# Nanobody substitutions against a Prevotella DUF4174 protein

The target is a DUF4174 domain-containing protein from Prevotella; the sequence here may represent just one domain. The site spans strands, loops and helices, including a helix near the C-terminus that mixes aliphatic and charged side chains.

Target sequence: MKYCKFVFITLMLFSFTTTITAKEDYKAAKVYMFGLSESFNDSTVNFTDIQAVDAFVENNHTHFLINRDEYSYQLRYYIESRQLNSNPTCIVIYAFTEKEAMKKYIKLQERYTKKAKQKYIVNAIPSSQFKFKTVLPDELRKELIQRQDETEEKVEKP

Starting nanobody: QVQLVESGGGLVQPGGSLRLSCAASGFTVSDYLMTWVRQAPGKGPEWIATISKSGKLMYADSTKGRFTISRDNAKNTLYLQMTSLKPEDTALYYCARVTKKIHDRSVSLYRGPGTQVTVSS

Computed backbone of the complex, before any changes:
């Protein structure tokens, strides 16, 4: 006795897109970020404004900024291209509220003005001249297609 | 040639629901990382829901559990299902195609004109 008739599979089609419910190692977050550039052989210290940046953070208790070094690299590239410091060291400071970012900003600037043993020239870089750009987690960056012939960001017009 | 057109916005009461659509032409939605971004008056943009090429989903904490991103590859269309809407969800909502630039480590967004969502009274 055999039942060979069970083989025809008439899947009508599941017209649903399978939603992948995976645990994310990271999540989207808005951060308030600023940067600082200095050089050992230069008395000028460059500070950016505090900027709201769409970023990604670790999906854990600490919420550390993903690829923080890439944001520092953005600033370093700008500083070098404008020759604002020679051989710069760039760091990025961030917080999850504007108020907390401002506290960090003021405290760090006081280090170069009120509390410094040596004389610094504190220069400001306004957000009209330099803006931090979103950096994705590495896993997502690997999925991105490079733009070769496309222009910068555009808004479609009807 | 490349085009994104958002629709489905409007005026809704708090606690209500809306489904936003983003019809794409000139490219295949499933070949790209796609995101929904909103911008409220006087505020910076906020990435709220992202779907990768492989279908990995990410949400901002502000909308997690209330908003769902999906795509329909047969229709080349991206969706944002919004529920439990709050007045603070009032914003211009646009979809964007995300690519990386050749010369730096940042991303490029190609976005549509957006659709207004207003949550009031």
């Amino acid at each position: 006795m055999k039942y060979c008739k069970f083989v025809f599979i008439t899947l009508m089609l599941f017209s649903f897109t399978t939603t992948i419910t995976a645990k994310e190692d990271y999540k989207a977050a808005k951060v308030y970020m600023f940067g600082l550039s200095e050089s050992f052989n230069d008395s000028t210290v460059n500070f950016t404004d505090i900027q709201a940046v769409d970023a990604f953070v670790e999906n854990n208790h600490t919420h550390f900024l993903i690829n923080r070094d890439e944001y520092s690299y953005q600033l370093r590239y700008y500083i070098e291209s404008r020759q604002l410091n020679s051989n710069p060291t760039c760091i990025v400071i961030y917080a999850f509220t504007e108020k907390e970012a401002m506290k960090k900003y003021i405290k760090l600037q006081e280090r170069y003005t009120k509390k410094a043993k040596q004389k610094y020239i504190v220069n400001a870089i306004p957000s009209s001249q330099f803006k931090f750009k979103t950096v994705l987690p590495d896993e997502l960056r690997k999925e991105l297609i490079q733009r070769q012939d496309e222009t910068e960001e555009k808004v479609e017009k009807p | 040639q490349v085009q994104l057109v958002e629709s489905g916005g409007g005026l809704v009461q708090p606690g209500g629901s809306l489904r936003l659509s983003c019809a794409a032409s000139g490219f295949t939605v499933s070949d790209y990382l796609m995101t929904w971004v909103r911008q409220a008056p006087g505020k910076g943009p906020e990435w709220i829901a992202t779907i990768s090429k492989s279908g990995k989903l990410m949400y901002a904490d502000s909308t997690k559990g209330r908003f769902t991103i999906s795509r329909d590859n047969a229709k080349n269309t991206l969706y944002l299902q919004m529920t439990s809407l709050k007045p603070e969800d009032t914003a211009l909502y646009y979809c964007a195609r995300v690519t990386k630039k050749i010369h730096d480590r940042s991303v490029s967004l190609y976005r549509g004109p957006g659709t207004q969502v207003t949550v009031s009274s």

All structures and binding effects here are computed, not measured. Numbering is sequential along each chain, not an antibody scheme. Substitutions are always in the nanobody, and each mutant is built from and compared with the incumbent, the best design so far.

## 1. S54R and S106Q

Ser54 in CDR2 hydrogen-bonds to target Glu143, and Ser106 in CDR3 rests against target Lys133. Predicted affinity for S54R with S106Q is severely compromised. The mutant has no reliable pose, so contacts cannot tell us which substitution is responsible.

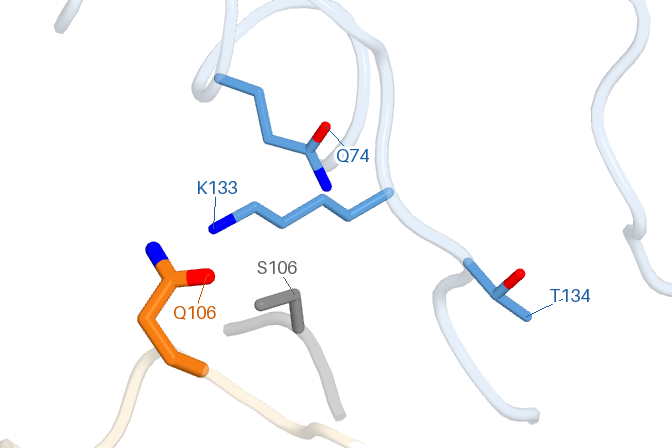
S106Q overlaid on the incumbent's pose, with the old side chain gray, the new one orange, and target Gln74, Lys133 and Thr134 blue. Dashes in these pictures mark polar contacts in a single prediction; the text follows the consensus of the predictions, so the two can differ.

## 2. V98M and S108N

In CDR3, Val98 packs against target Leu144, while Ser108 grazes target Glu152. The sequence containing V98M and S108N is predicted to bind more loosely. Its placement is uncertain, which leaves the cause open.

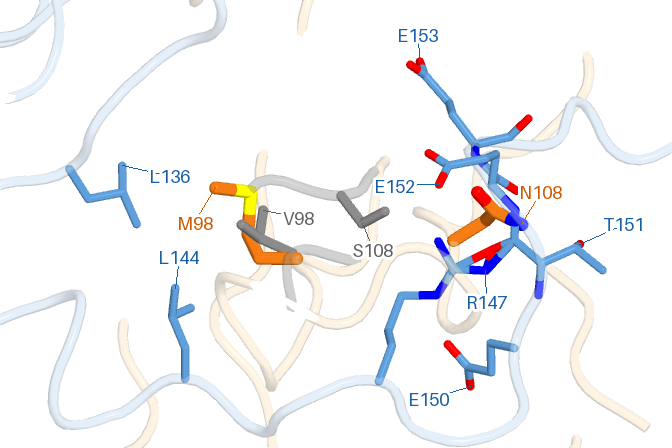
V98M and S108N overlaid on the incumbent's pose, near target Leu136, Leu144 and Glu152.

## 3. S52R and R105S

Ser52 in CDR2 hydrogen-bonds to target Glu143; Arg105 in CDR3 forms a salt bridge with target Glu70, close to the like-charged target Arg141. With S52R and R105S, modelled binding drops sharply. No dependable pose emerges, though disturbing both glutamate contacts is a plausible cause.

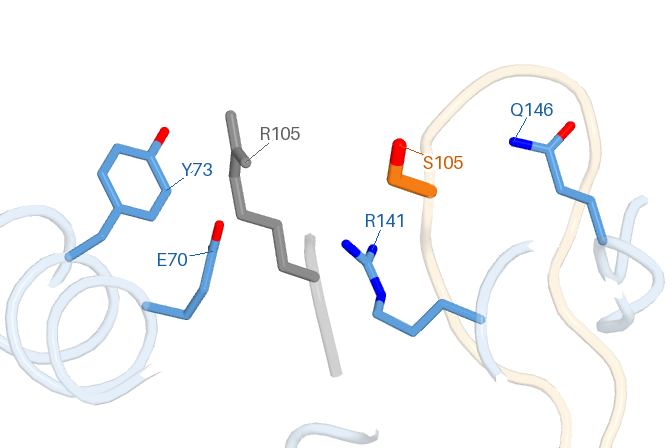
R105S overlaid on the incumbent's pose, near target Glu70, Tyr73 and Arg141.

## 4. K53R and K100Y

Lys53 in CDR2 contacts target Glu143. Lys100 in CDR3 lies against target Leu144 and Gln146, pairing its backbone with those of Ile145 and Arg147. Predicted affinity for K53R with K100Y is improved, making this the incumbent.

The pose shifts. Tyr100 covers target Arg141, Leu144 and Ile145, while Arg53 keeps Glu143 and adds a salt bridge to target Glu150. Nanobody Asp31 now pairs with target Arg147, although nanobody Lys56 loses target Glu139. An aromatic ring should suit this partly aliphatic helix face, but either substitution could supply the gain.

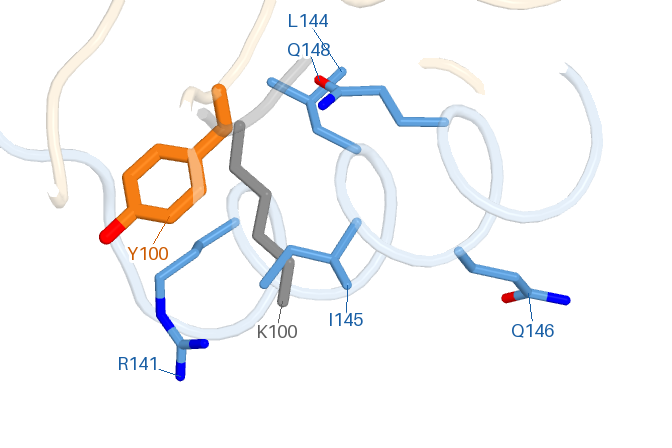
K100Y beside target Arg141, Leu144, Ile145 and Gln148.

## 5. L33Q and T99Y

Leu33 in CDR1 sits against target Leu140 and Leu144, and Thr99 in CDR3 only brushes the latter. The sequence containing L33Q and T99Y is expected to bind far more loosely. It cannot be placed confidently. A polar amide may suit those leucines poorly, but the tyrosine could also contribute.

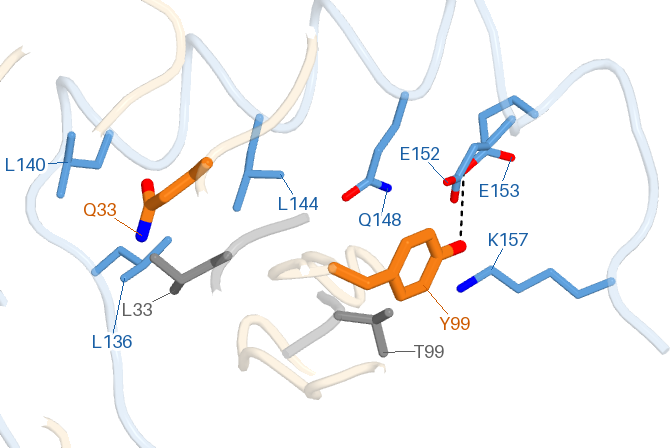
L33Q and T99Y with target Leu136, Leu140, Leu144 and Gln148.

## 6. T99Y and V107L

Thr99 skims target Leu144, while Val107, also in CDR3, packs against target Leu136. With T99Y and V107L, modelled binding drops. The pose is again unresolved. Both side chains grow, so crowding is possible, but neither mutant carrying T99Y isolates its effect.

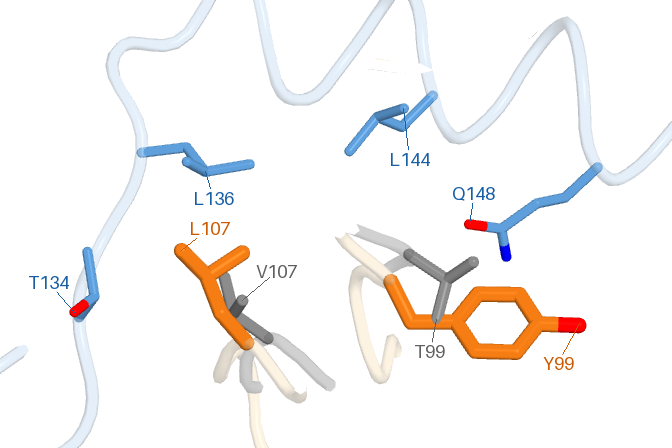
T99Y and V107L overlaid on the incumbent's pose, near target Thr134, Leu136 and Leu144.

## 7. D31N and S54R

Asp31 in CDR1 forms a salt bridge with target Arg147, and Ser54 hydrogen-bonds to target Glu143. Predicted affinity for D31N with S54R is essentially unaltered, so the incumbent stays. Asn31 hydrogen-bonds to Arg147 and Arg54 leans on Glu143; keeping both partners may explain the tolerance.

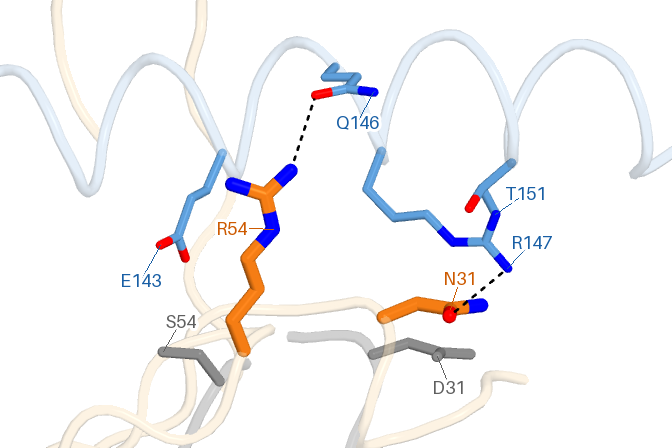
D31N and S54R with target Glu143, Gln146 and Arg147.

## 8. S54R

Here S54R alone replaces the serine bonded to target Glu143. The mutant is predicted to bind about as tightly and is not carried forward. Arg54 gains a salt bridge to Glu143, while nanobody Arg53 loses its backbone hydrogen bond there, apparently an even trade. This casts suspicion on S106Q in mutant 1, although the background differed.

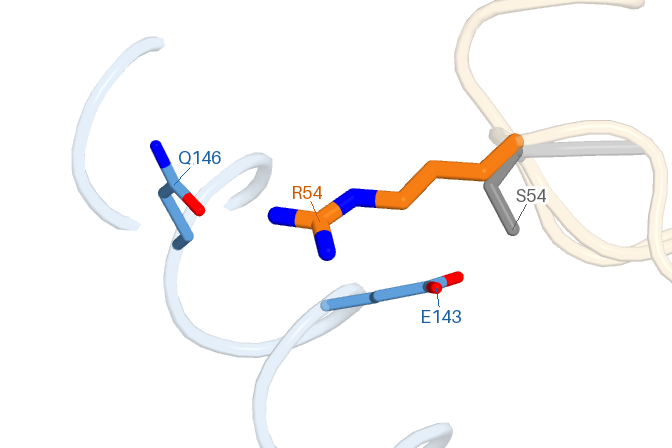
S54R beside target Glu143 and Gln146.

## 9. I102L and R105F

In CDR3, Ile102 contacts target Ile145, and Arg105 pairs with target Glu70 while lying on Tyr73. With I102L and R105F, computed binding weakens. Leu102 scarcely reaches Ile145. Phe105 packs against Glu70 and Tyr73 and gains a backbone hydrogen bond to target Gln74, but cannot form the salt bridge. Either the lost charge or the looser packing could be responsible.

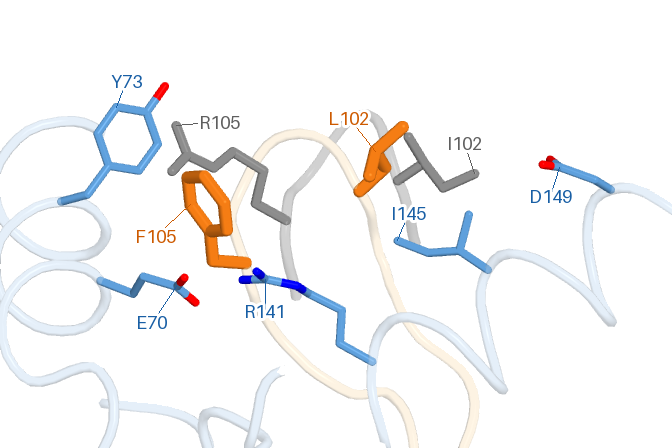
R105F and I102L with target Glu70, Tyr73 and Ile145.

## 10. M58V

Met58 in CDR2 touches target Tyr26 and Leu140. Predicted affinity for M58V is improved, and it becomes the incumbent. Val58 nestles against target Tyr26, Lys27 and Phe56, and neighbouring Tyr59 pairs its backbone with target Ala28. Nanobody Ser52 and Lys56 regain target Glu143 and Glu139, respectively. The short, β-branched side chain probably lets CDR2 settle closer to the target's strands.

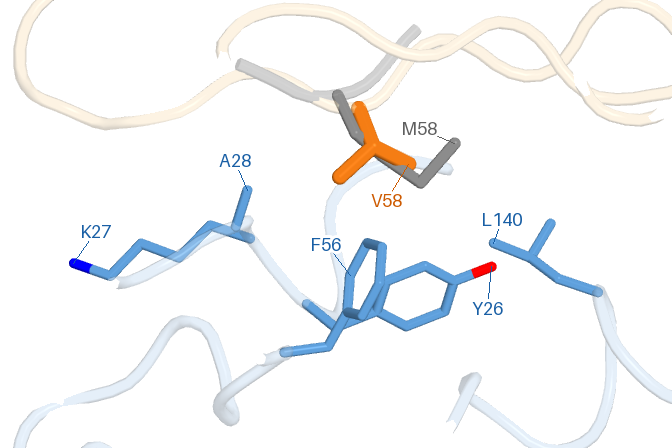
M58V among target Tyr26, Lys27, Ala28, Phe56 and Leu140.

## 11. S106G and S108D

Ser106 rests on target Lys133, while Ser108 has no consistent partner. The sequence containing S106G and S108D is predicted to bind more tightly and takes over as incumbent. Asp108 forms a salt bridge with Lys133, and Gly106 makes only glancing contact. Nanobody His103 reaches target Tyr77, and nanobody Asp104 meets target Gln74 and Lys133. Charge pairing and a more pliable loop may both help.

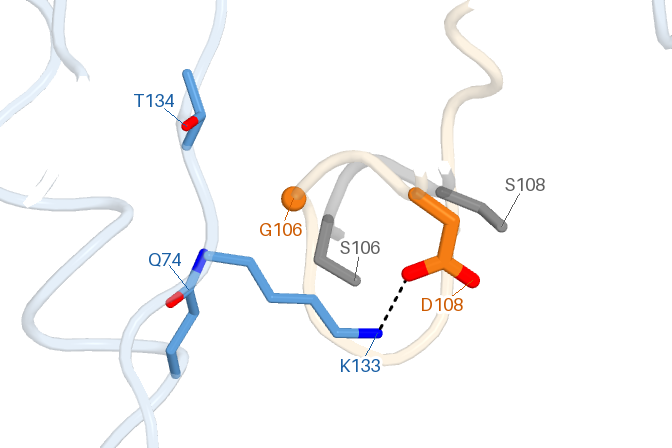
S106G and S108D near target Gln74, Lys133 and Thr134.

## 12. D31Y and K101D

Asp31 pairs with target Arg147, and Lys101 in CDR3 just reaches target Lys133. With D31Y and K101D, modelled binding rises, and both are kept. Tyr31 lies against Arg147 without the salt bridge, Asp101 forms one with Lys133, and nanobody Asp104 loses its backbone bond to target Gln74. The charge reversal is an appealing explanation, but its effect cannot be separated from the tyrosine's.

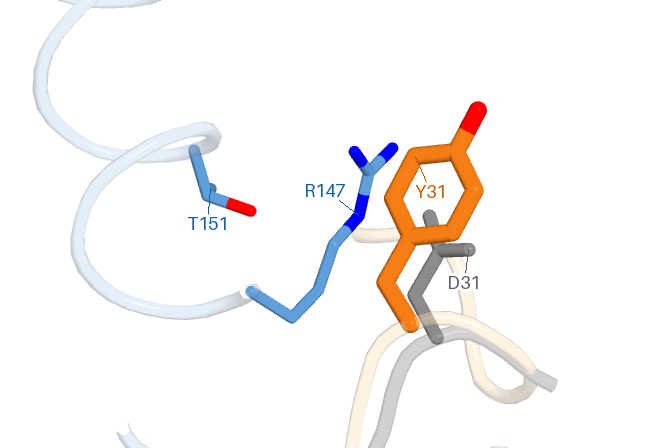
D31Y beside target Arg147 and Thr151.

## 13. Y31W and G106N

Tyr31 packs against target Arg147, while Gly106 skims target Gln74, Lys133 and Thr134. Predicted affinity for Y31W with G106N is severely compromised. Trp31 keeps Arg147 and Asn106 presses on Lys133, but in the nanobody Asp101 loses its salt bridge, His103 its packing and Ser54 its backbone hydrogen bond. A larger residue at 106 may displace the loop, consistent with mutant 1, though tryptophan could share the blame.

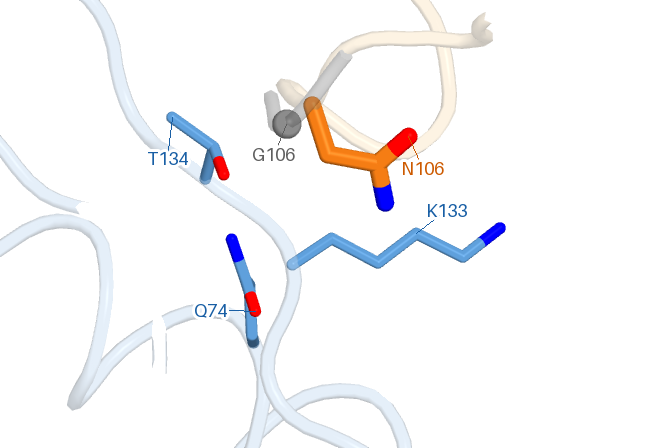
G106N near target Gln74, Lys133 and Thr134.

## 14. D104G

Asp104 in CDR3 packs against target Lys133 and forms a salt bridge with it. The sequence containing D104G is expected to bind more loosely. Gly104 merely grazes target Gln74, and nanobody His103 leaves target Tyr77, although nanobody Arg105 gains a backbone bond to Gln74. The aspartate probably supports the loop's shape as well as supplying charge.

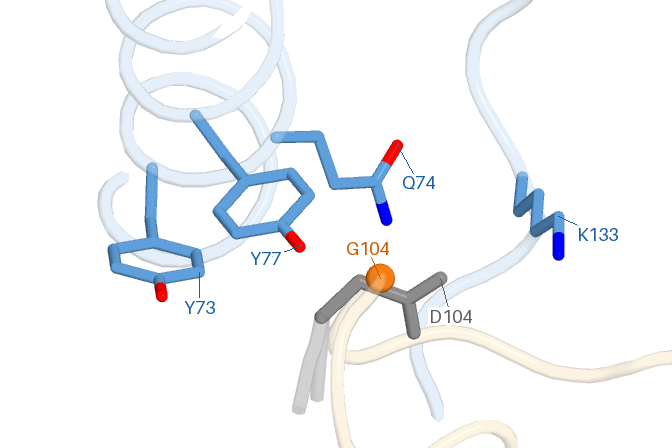
D104G with target Tyr73, Gln74, Tyr77 and Lys133.

## 15. Y100D

Tyr100 covers target Arg141, Leu144 and Ile145, with a backbone hydrogen bond to Gln148. With Y100D, computed binding falls steeply. Asp100 forms a salt bridge with Arg141 but gives up the other contacts, suggesting that an ion pair cannot replace broad packing on this helix.

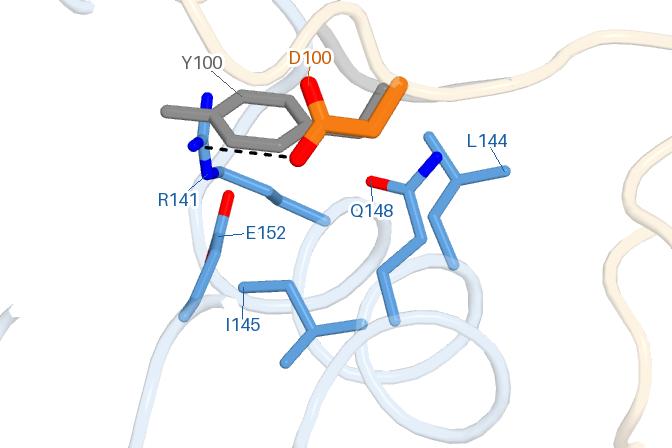
Y100D beside target Arg141, Leu144, Ile145 and Gln148.

## 16. Y31D and Y100I

Tyr31 rests on target Arg147, and Tyr100 spans target Arg141, Leu144 and Ile145. Predicted affinity for Y31D with Y100I is compromised. Asp31 still touches Arg147, without its earlier salt bridge. Ile100 contacts target Leu136, Arg141 and Leu144 but misses Ile145 and Gln148. The loss is smaller than with Y100D, so isoleucine may partly stand in for the ring, though Y31D clouds the comparison.

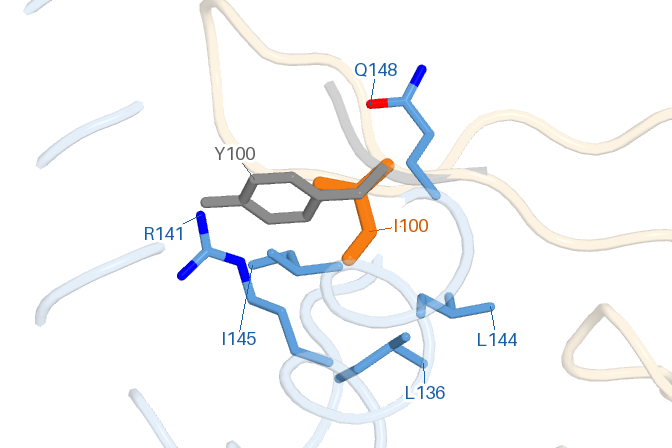
Y100I with target Leu136, Arg141, Leu144 and Ile145.

## What this target wants from a binder

The best design is mutant 12, carrying D31Y, K53R, M58V, K100Y, K101D, S106G and S108D. It is predicted to bind far better than the start, with a confidently modelled interface.

Final nanobody: QVQLVESGGGLVQPGGSLRLSCAASGFTVSYYLMTWVRQAPGKGPEWIATISRSGKLVYADSTKGRFTISRDNAKNTLYLQMTSLKPEDTALYYCARVTYDIHDRGVDLYRGPGTQVTVSS

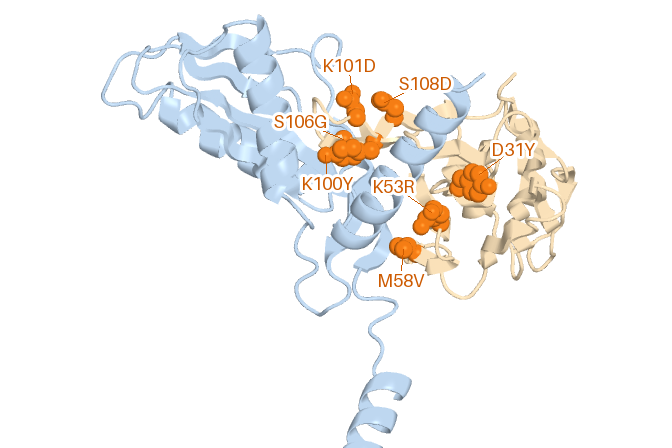
The whole final complex, with the target pale blue, the nanobody pale orange, and side chains that differ from the start as orange spheres.

Around the target's Leu136–Arg147 stretch, the predictions favor broad packing, most clearly from tyrosine at nanobody position 100. Nanobody Leu33, Val107 and Tyr31 add further packing, though none was varied alone. In CDR2, Ser52, Arg53 and Ser54 hydrogen-bond to target Glu143, with arginine tolerated at 54, and a compact valine at 58 suits the target's strands.

The favored CDR3 also complements the target's charges: aspartates at 101, 104 and 108 surround target Lys133, and Arg105 pairs with target Glu70. The predictions argue directly against aspartate at 100 and glycine at 104. More tentatively, since these substitutions came in pairs, they favor avoiding a polar residue at 33, loss of the positive charge at 105, and extra bulk at 52, 98, 99, 106 or 107.